The target is an MCpol domain-containing protein from Pseudoalteromonas.

Target sequence: MYIVFDGDEIGKQLEKLIFSDCLEQAASYSALIAMELQQIREHLIASGCEVVFCGGDSILVKASSDFIVSPELLSKNGITWSVGVGEKPSDAALALKKAKAFGRNRVEIFGVE

Starting minibinder sequence: MDFVTSYTRGSASITVEVKDGRLRLEVKAGDKVNVFSRRFTNDDAEKLRKLLRFLLGLLKDYRSYDEQRRKARDFFEEVLQ

Structure prediction before any mutation:
């Protein structure tokens, strides 16, 4: 199965800091996002997941069918993540769209019929 | 901690939500809905993992709303109590 993580409103928060001329805070926030993404990546690799891509504020992995997204990955240091899970990458992407539409900071899992 | 996971297959869904110190499990199929709820603390984190693993197992063997609801209720009462 495939799992995609996407950082919630990352661009919006950076834009807000830039328009307020808070460049030091914007740089610190960007560094924090990168650190959180790397921690998610390391956890997923340690759990046996195969990374398909990782960059910016997103990561897509291939995982075994018995892998469980740990609640601790979704909220840390004021950053939240939306997660989509599906049999195919496209199913995971659609599930991610639902997670964002339904309030972010949540996991949506699409099963096969 | 706040946490939501929802599994959807066709018109059926199972949702696990932890919010404001409560664990809520919703089992839905079309217009049929049943909700189980209990108090949840940080000491219950391993029980949450067991529940999520159980729900993943239900994804593979989904048969009917009544069977799903019964299995979820039994798991909720037996493991999470």
């Amino acid at each position: 199965m495939y799992i995609v993580f996407d950082g919630d409103e990352i661009g919006k928060q950076l834009e807000k800091l830039i328009f307020s001329d808070c460049l030091e805070q914007a740089a610190s926030y960007s560094a924090l996002i990168a650190m959180e993404l790397q921690q998610i990546r390391e956890h997923l690799i340690a759990s046996g997941c195969e990374v398909v891509f990782c960059g910016g504020d997103s990561i897509l992995v291939k995982a075994s069918s018995d892998f469980i997204v740990s609640p601790e990955l979704l909220s840390k240091n004021g950053i939240t993540w939306s997660v989509g899970v599906g049999e195919k990458p496209s199913d995971a992407a659609l599930a991610l769209k639902k997670a964002k539409a339904f309030g972010r900071n949540r996991v949506e899992i699409f099963g096969v019929e | 901690m706040d946490f939501v996971t929802s599994y959807t297959r066709g018109s059926a869904s199972i949702t696990v939500e932890v919010k404001d110190g409560r664990l809520r499990l919703e089992v839905k199929a079309g217009d049929k809905v049943n909700v189980f709820s209990r108090r949840f603390t940080n000491d219950d984190a391993e029980k949450l993992r067991k529940l999520l693993r159980f729900l993943l197992g239900l994804l593979k063997d989904y048969r009917s709303y009544d069977e799903q609801r019964r299995k979820a209720r039994d798991f909720f009462e037996e493991v999470l109590q």

All structures and outcomes below are computed predictions and may not reflect real binding.

Round 1 models Leu48Glu with Arg53Lys in the binder's first helix, and the pair appears to impair binding severely. Leu48 packs against target Pro71, while Arg53 only grazes target Ile68. The variant cannot be docked reliably. A charge on a nonpolar contact is the likelier cause, although neither substitution is tested alone.

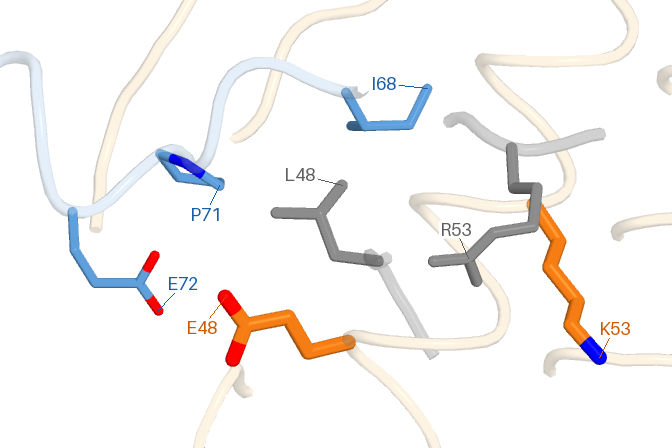
Leu48Glu and Arg53Lys, overlaid on the earlier pose near target Ile68, Pro71 and Glu72, with old side chains gray, new ones orange and target residues blue. These views use one predicted model apiece and draw its polar contacts as dashes; the description keeps to bonds found in a majority of the models.

Round 2, Ala29Glu with Arg49Leu, is predicted to be much worse, with no dependable pose. Ala29, in the third strand, makes no steady contact, but Arg49 hydrogen-bonds to target Ser70 and forms a salt bridge with target Glu72. Leucine can do neither, which may explain the decline.

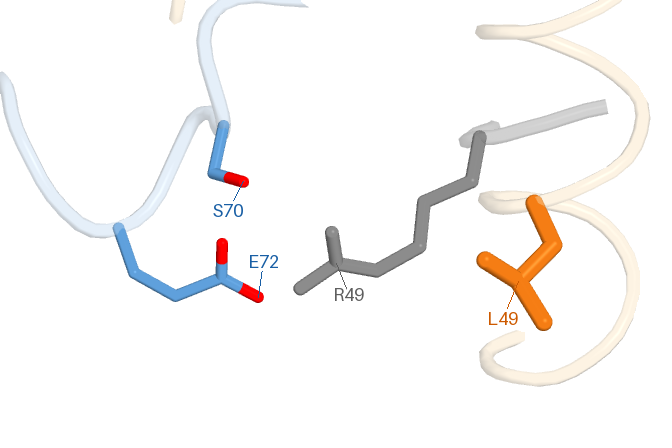
Arg49Leu, overlaid on the earlier pose beside target Ser70 and Glu72.

For round 3, Arg49Lys with Leu56Gln, the computed verdict is stabilizing for binding. Lys49 gives up the Ser70 hydrogen bond but keeps the Glu72 salt bridge. Leu56 lies against target Asp66 and Ile68; glutamine retains the Ile68 contact and hydrogen-bonds to the backbone of target Ser65. An amide plausibly suits this loop's exposed backbone. The pair becomes the incumbent, the best design so far.

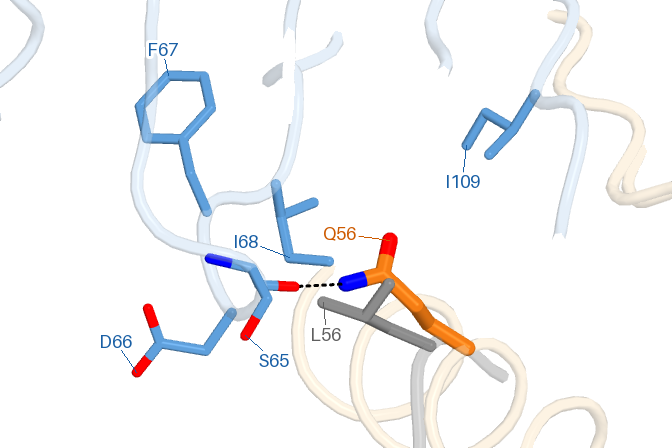
Leu56Gln with target Ser65, Asp66, Phe67, Ile68 and Ile109.

Round 4 combines Ser6Leu, Tyr7Ile and Lys60His, and reads as a probable loss in predicted affinity. In the first strand, Leu6 keeps serine's backbone hydrogen bonds to target Val107 and Ile109 and adds packing on target Phe102 and Glu108. Ile7 contacts Ile109 as tyrosine does. Lys60 skims target Ser65, whereas His60 meets target Val112. These contacts do not explain the loss, and the incumbent stands.

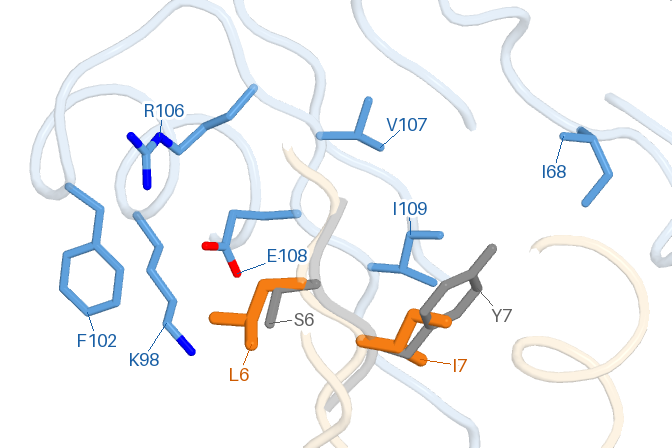
Ser6Leu and Tyr7Ile near target Phe102, Val107, Glu108 and Ile109.

Round 5 models Ala45Leu with Lys60Arg, which appears to enhance binding. Ala45 has no steady partner, but the longer leucine reaches target Pro71. Arg60, like lysine, only brushes target Ser65, so fuller nonpolar cover of the proline ring is the likelier source of the gain. Both are carried forward.

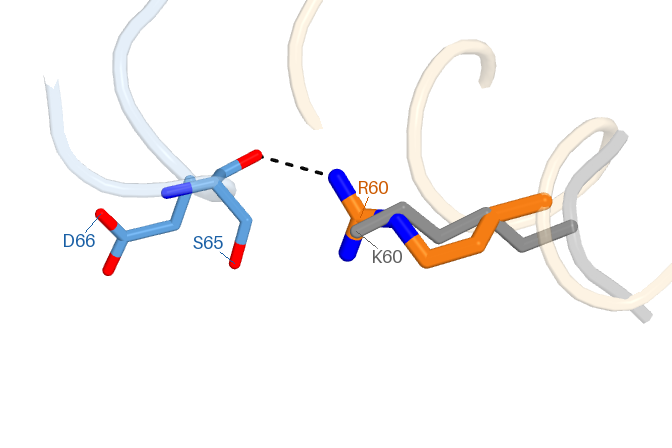
Lys60Arg beside target Ser65 and Asp66.

In round 6, Thr5Arg with Arg9Tyr, the prediction is far worse. Thr5 rests on target Val107 and Ile109. Arg9 runs along target Gly111, Val112 and Glu113 and hydrogen-bonds to the Val112 backbone. The variant has no reliable pose; adding charge beside nonpolar residues or removing it near the acidic terminus could each be responsible.

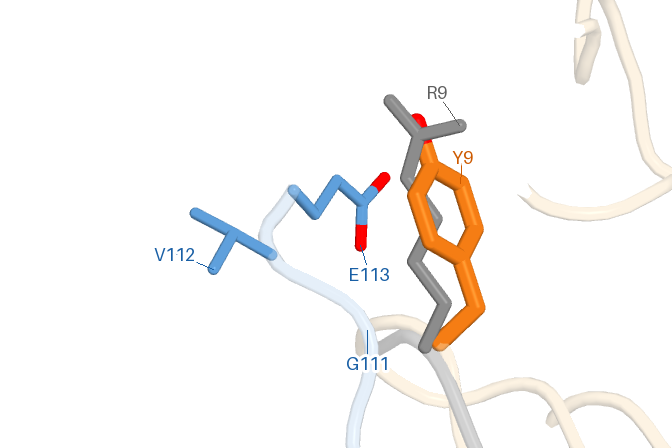
Arg9Tyr with target Gly111, Val112 and Glu113.

For round 7, Ser6Lys with Leu52Tyr, the computed verdict is strongly destabilizing for binding. Ser6 pairs with the target strand and Leu52 packs on target Pro71, but the variant finds no convincing placement. Lysine may be repelled by target Lys98 and Arg106, or tyrosine may crowd the helix contact.

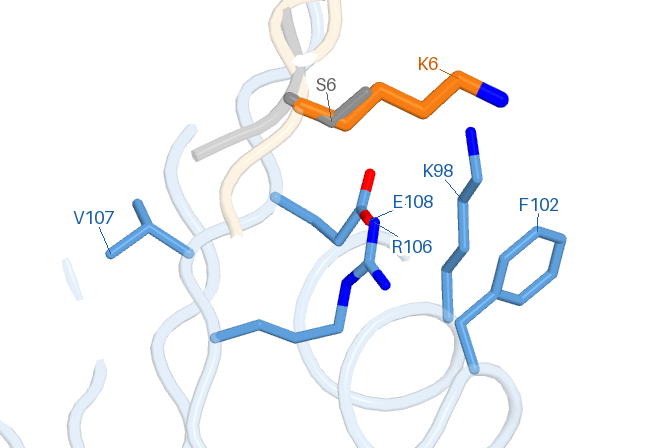
Ser6Lys, overlaid on the earlier pose near target Lys98, Phe102, Arg106 and Glu108.

Round 8, Thr5Gln alone, reads as a probable gain in predicted affinity. Glutamine keeps threonine's contacts with target Val107 and Ile109, and binder Phe3 now also packs on Val107. The longer, uncharged side chain may let the strand settle more closely. This variant becomes the incumbent.

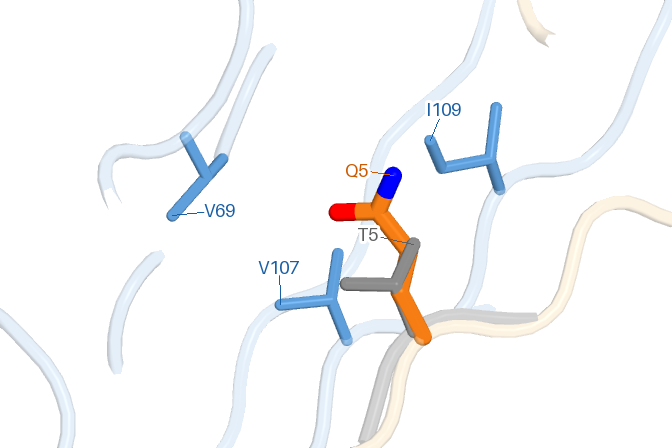
Thr5Gln with target Val69, Val107 and Ile109.

Round 9 models Gln5Ile with Thr8Leu, and binding appears to weaken. Ile5 touches the same residues as glutamine, but binder Phe3 loses target Val107. Leu8 preserves the backbone hydrogen bonds to target Ile109 and Gly111 and the packing on target Phe110, yet lacks the hydroxyl that bonds to target Lys98. Either loss could matter, and neither substitution is kept.

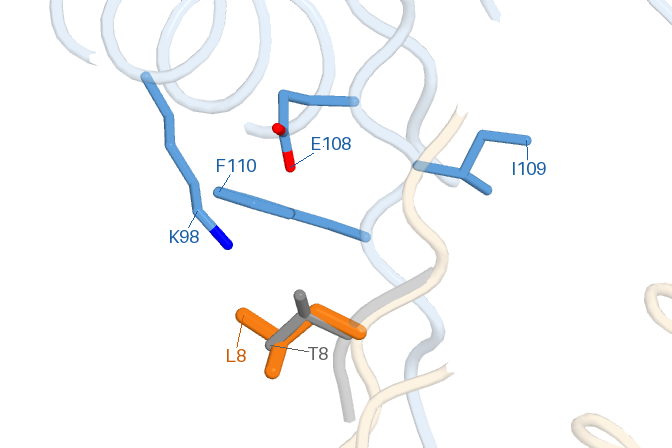
Thr8Leu with target Lys98, Glu108, Ile109 and Phe110.

Round 10, Tyr7Ile with Tyr62Ala, is predicted to be better, and both are retained. Position 7 packs on target Ile109 before and after, and loop position 62 has no steady contact either way, so the contacts offer no explanation. Isoleucine generally favors strands, which may help. Its presence here suggests that it is not the main liability in round 4.

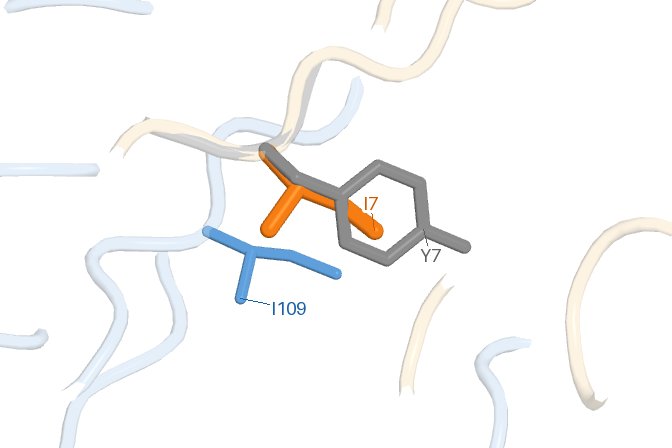
Tyr7Ile against target Ile109.

For round 11, Leu52Phe with Arg60Gln, the computed verdict is strongly destabilizing for binding. Phe52 adds target Ile68 to leucine's Pro71 contact, and Gln60 grazes target Gly111 and Val112 where arginine has no steady partner. However, binder Lys49 loses its packing on Ile68, and binder Gln56 its hydrogen bond to the target Phe67 backbone. The ring may displace the helix, consistent with round 7, although neither round isolates position 52.

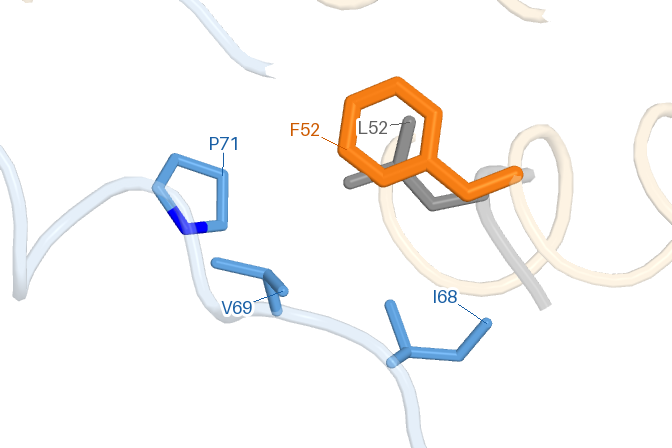
Leu52Phe with target Ile68, Val69 and Pro71.

Round 12, Ser6Thr alone, reads as probably no real difference in predicted affinity. Threonine preserves the hydrogen bond that serine makes to target Arg106 in the incumbent, along with the backbone pairing to Val107 and Ile109. Binder Leu52 also gains contact with target Ile68. The extra methyl group seems merely tolerated, and the incumbent is unchanged.

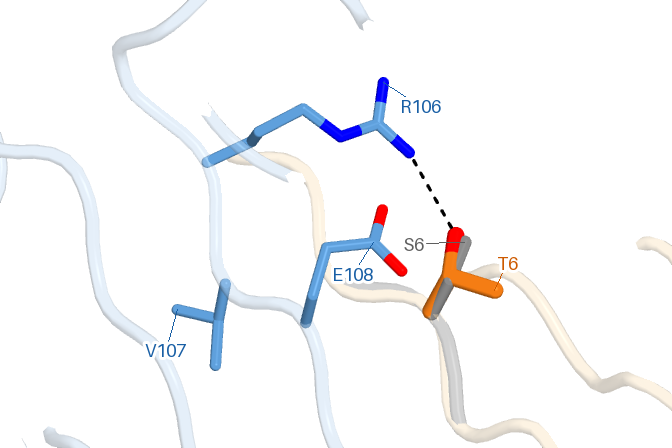
Ser6Thr with target Arg106, Val107 and Glu108.

Round 13 models Met1Tyr with Arg9Lys, which appears to impair binding. Met1 packs on target Pro71, whereas tyrosine lies on Glu72. Lys9 keeps arginine's charge but makes only glancing contact with target Val112 and Glu113. Loosening at either end of the strand may outweigh a new contact between binder Leu52 and target Ile68.

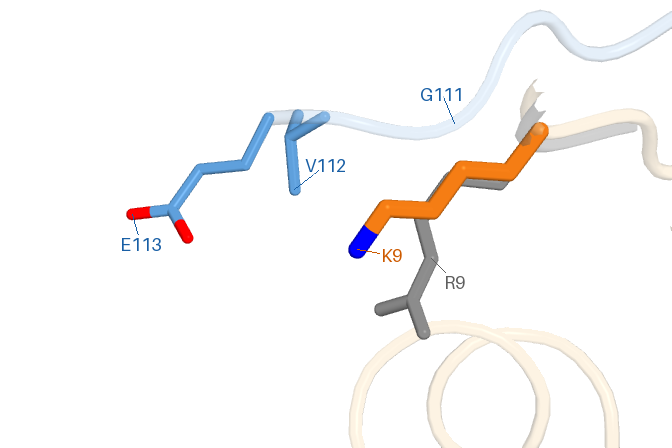
Arg9Lys with target Gly111, Val112 and Glu113.

In round 14, Ser6Thr with Asp44Gln, the prediction is much worse, and no trustworthy pose emerges. Because Ser6Thr alone is neutral, suspicion falls on Asp44Gln, although Asp44 makes no steady target contact. It lies in the loop leading into the first helix, where aspartate may stabilize the start of the helix.

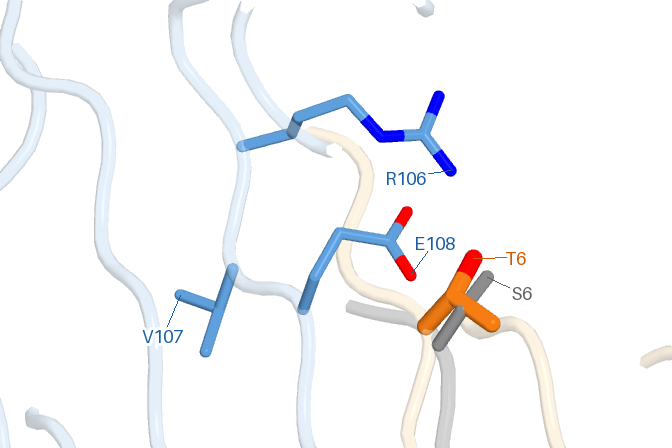
Ser6Thr, overlaid on the earlier pose beside target Arg106, Val107 and Glu108.

For round 15, Ser6Thr with Gln68Leu, the computed verdict is stabilizing for binding, and both enter the incumbent. Thr6 again keeps serine's hydrogen bonds. Binder position 68, in the second helix, has no steady target contact as either residue. Round 12 points to the leucine, alone or together with Thr6, perhaps acting through the binder's own fold.

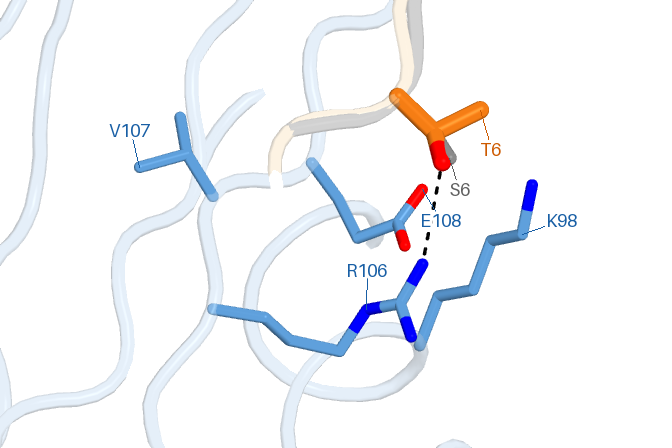
Ser6Thr with target Lys98, Arg106, Val107 and Glu108.

Round 16, Ser13Glu with Glu26Thr, reads as little change in predicted affinity. In the second strand, Glu13 forms a salt bridge with target Lys98, where serine has no steady contact. Position 26, in the third strand, stays out of the interface. An exposed ion pair may barely repay the water it displaces, and the incumbent stands.

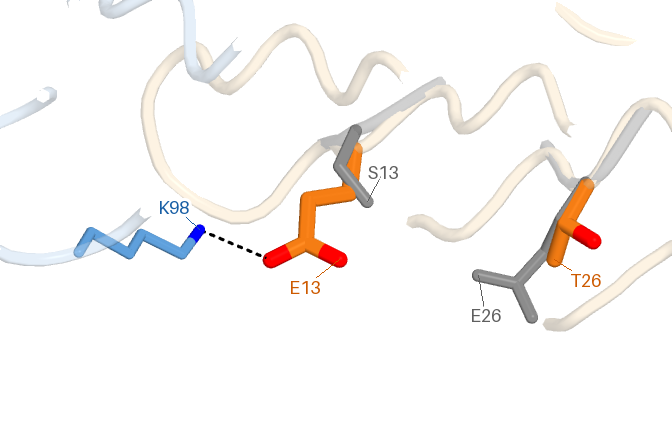
Ser13Glu and Glu26Thr, with target Lys98.

Round 17 models binder Leu59Met, Ser64Thr and Asp66Glu, which together appear to enhance binding. They lie in the first helix, the following loop and the second helix, respectively, and none contacts the target steadily before or after. The interface does not explain the gain, which may arise within the binder. All three are kept.

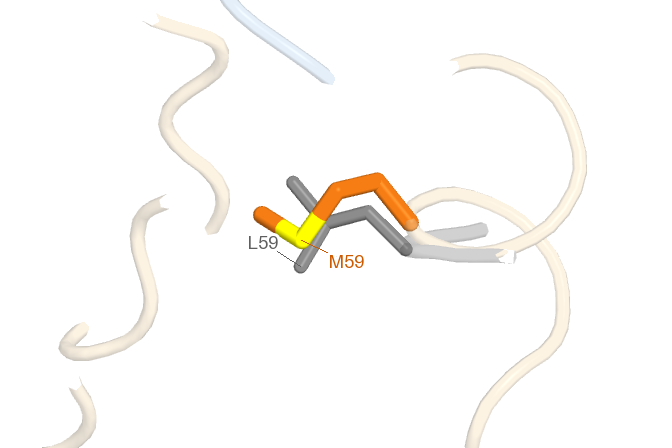
Leu59Met, with no target residue close enough to be drawn.

The round 17 variant is the best overall, with a confidently modeled interface and a predicted large improvement over the start. It carries Thr5Gln, Ser6Thr, Tyr7Ile, Ala45Leu, Arg49Lys, Leu56Gln, Leu59Met, Lys60Arg, Tyr62Ala, Ser64Thr, Asp66Glu and Gln68Leu.

Final sequence: MDFVQTITRGSASITVEVKDGRLRLEVKAGDKVNVFSRRFTNDDLEKLKKLLRFLQGLMRDARTYEELRRKARDFFEEVLQ

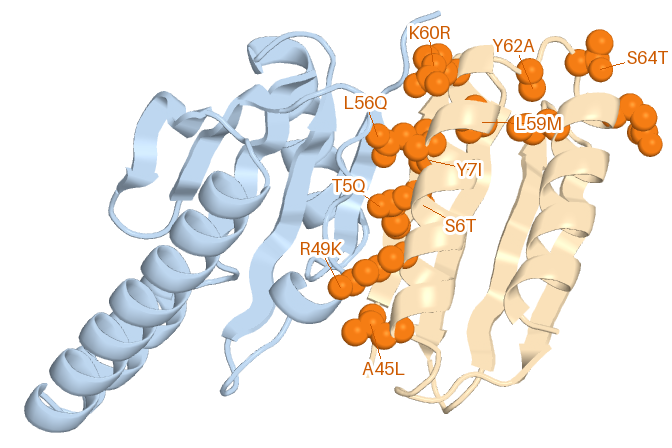
The final complex, with the target pale blue, the binder pale orange and side chains that differ from the start as orange spheres.

The predictions favor a binder strand that pairs with the target's C-terminal segment, with binder residues 4, 6 and 8 bonding to the backbone of target Val107, Ile109 and Gly111. Binder Gln5 and Ile7 cover the nonpolar side chains of that segment. Small hydroxyl residues suit positions 6 and 8, facing target Arg106 and Lys98, and arginine suits position 9, along target Val112 and Glu113.

They also favor nonpolar cover of target Pro71 by binder Met1, Phe3, Leu45, Leu48 and Leu52, a positive residue at 49 for target Glu72, and glutamine at 56 for the backbone of target Ser65 and Phe67. Although the evidence comes from combined substitutions, the predictions argue against charge at binder positions 5, 6 or 48, aromatic rings at 52, leucine at 6, 8 or 49, and replacement of Arg9 or Asp44. Added contacts do not reliably improve predicted binding, and positions away from the target can shift it in either direction.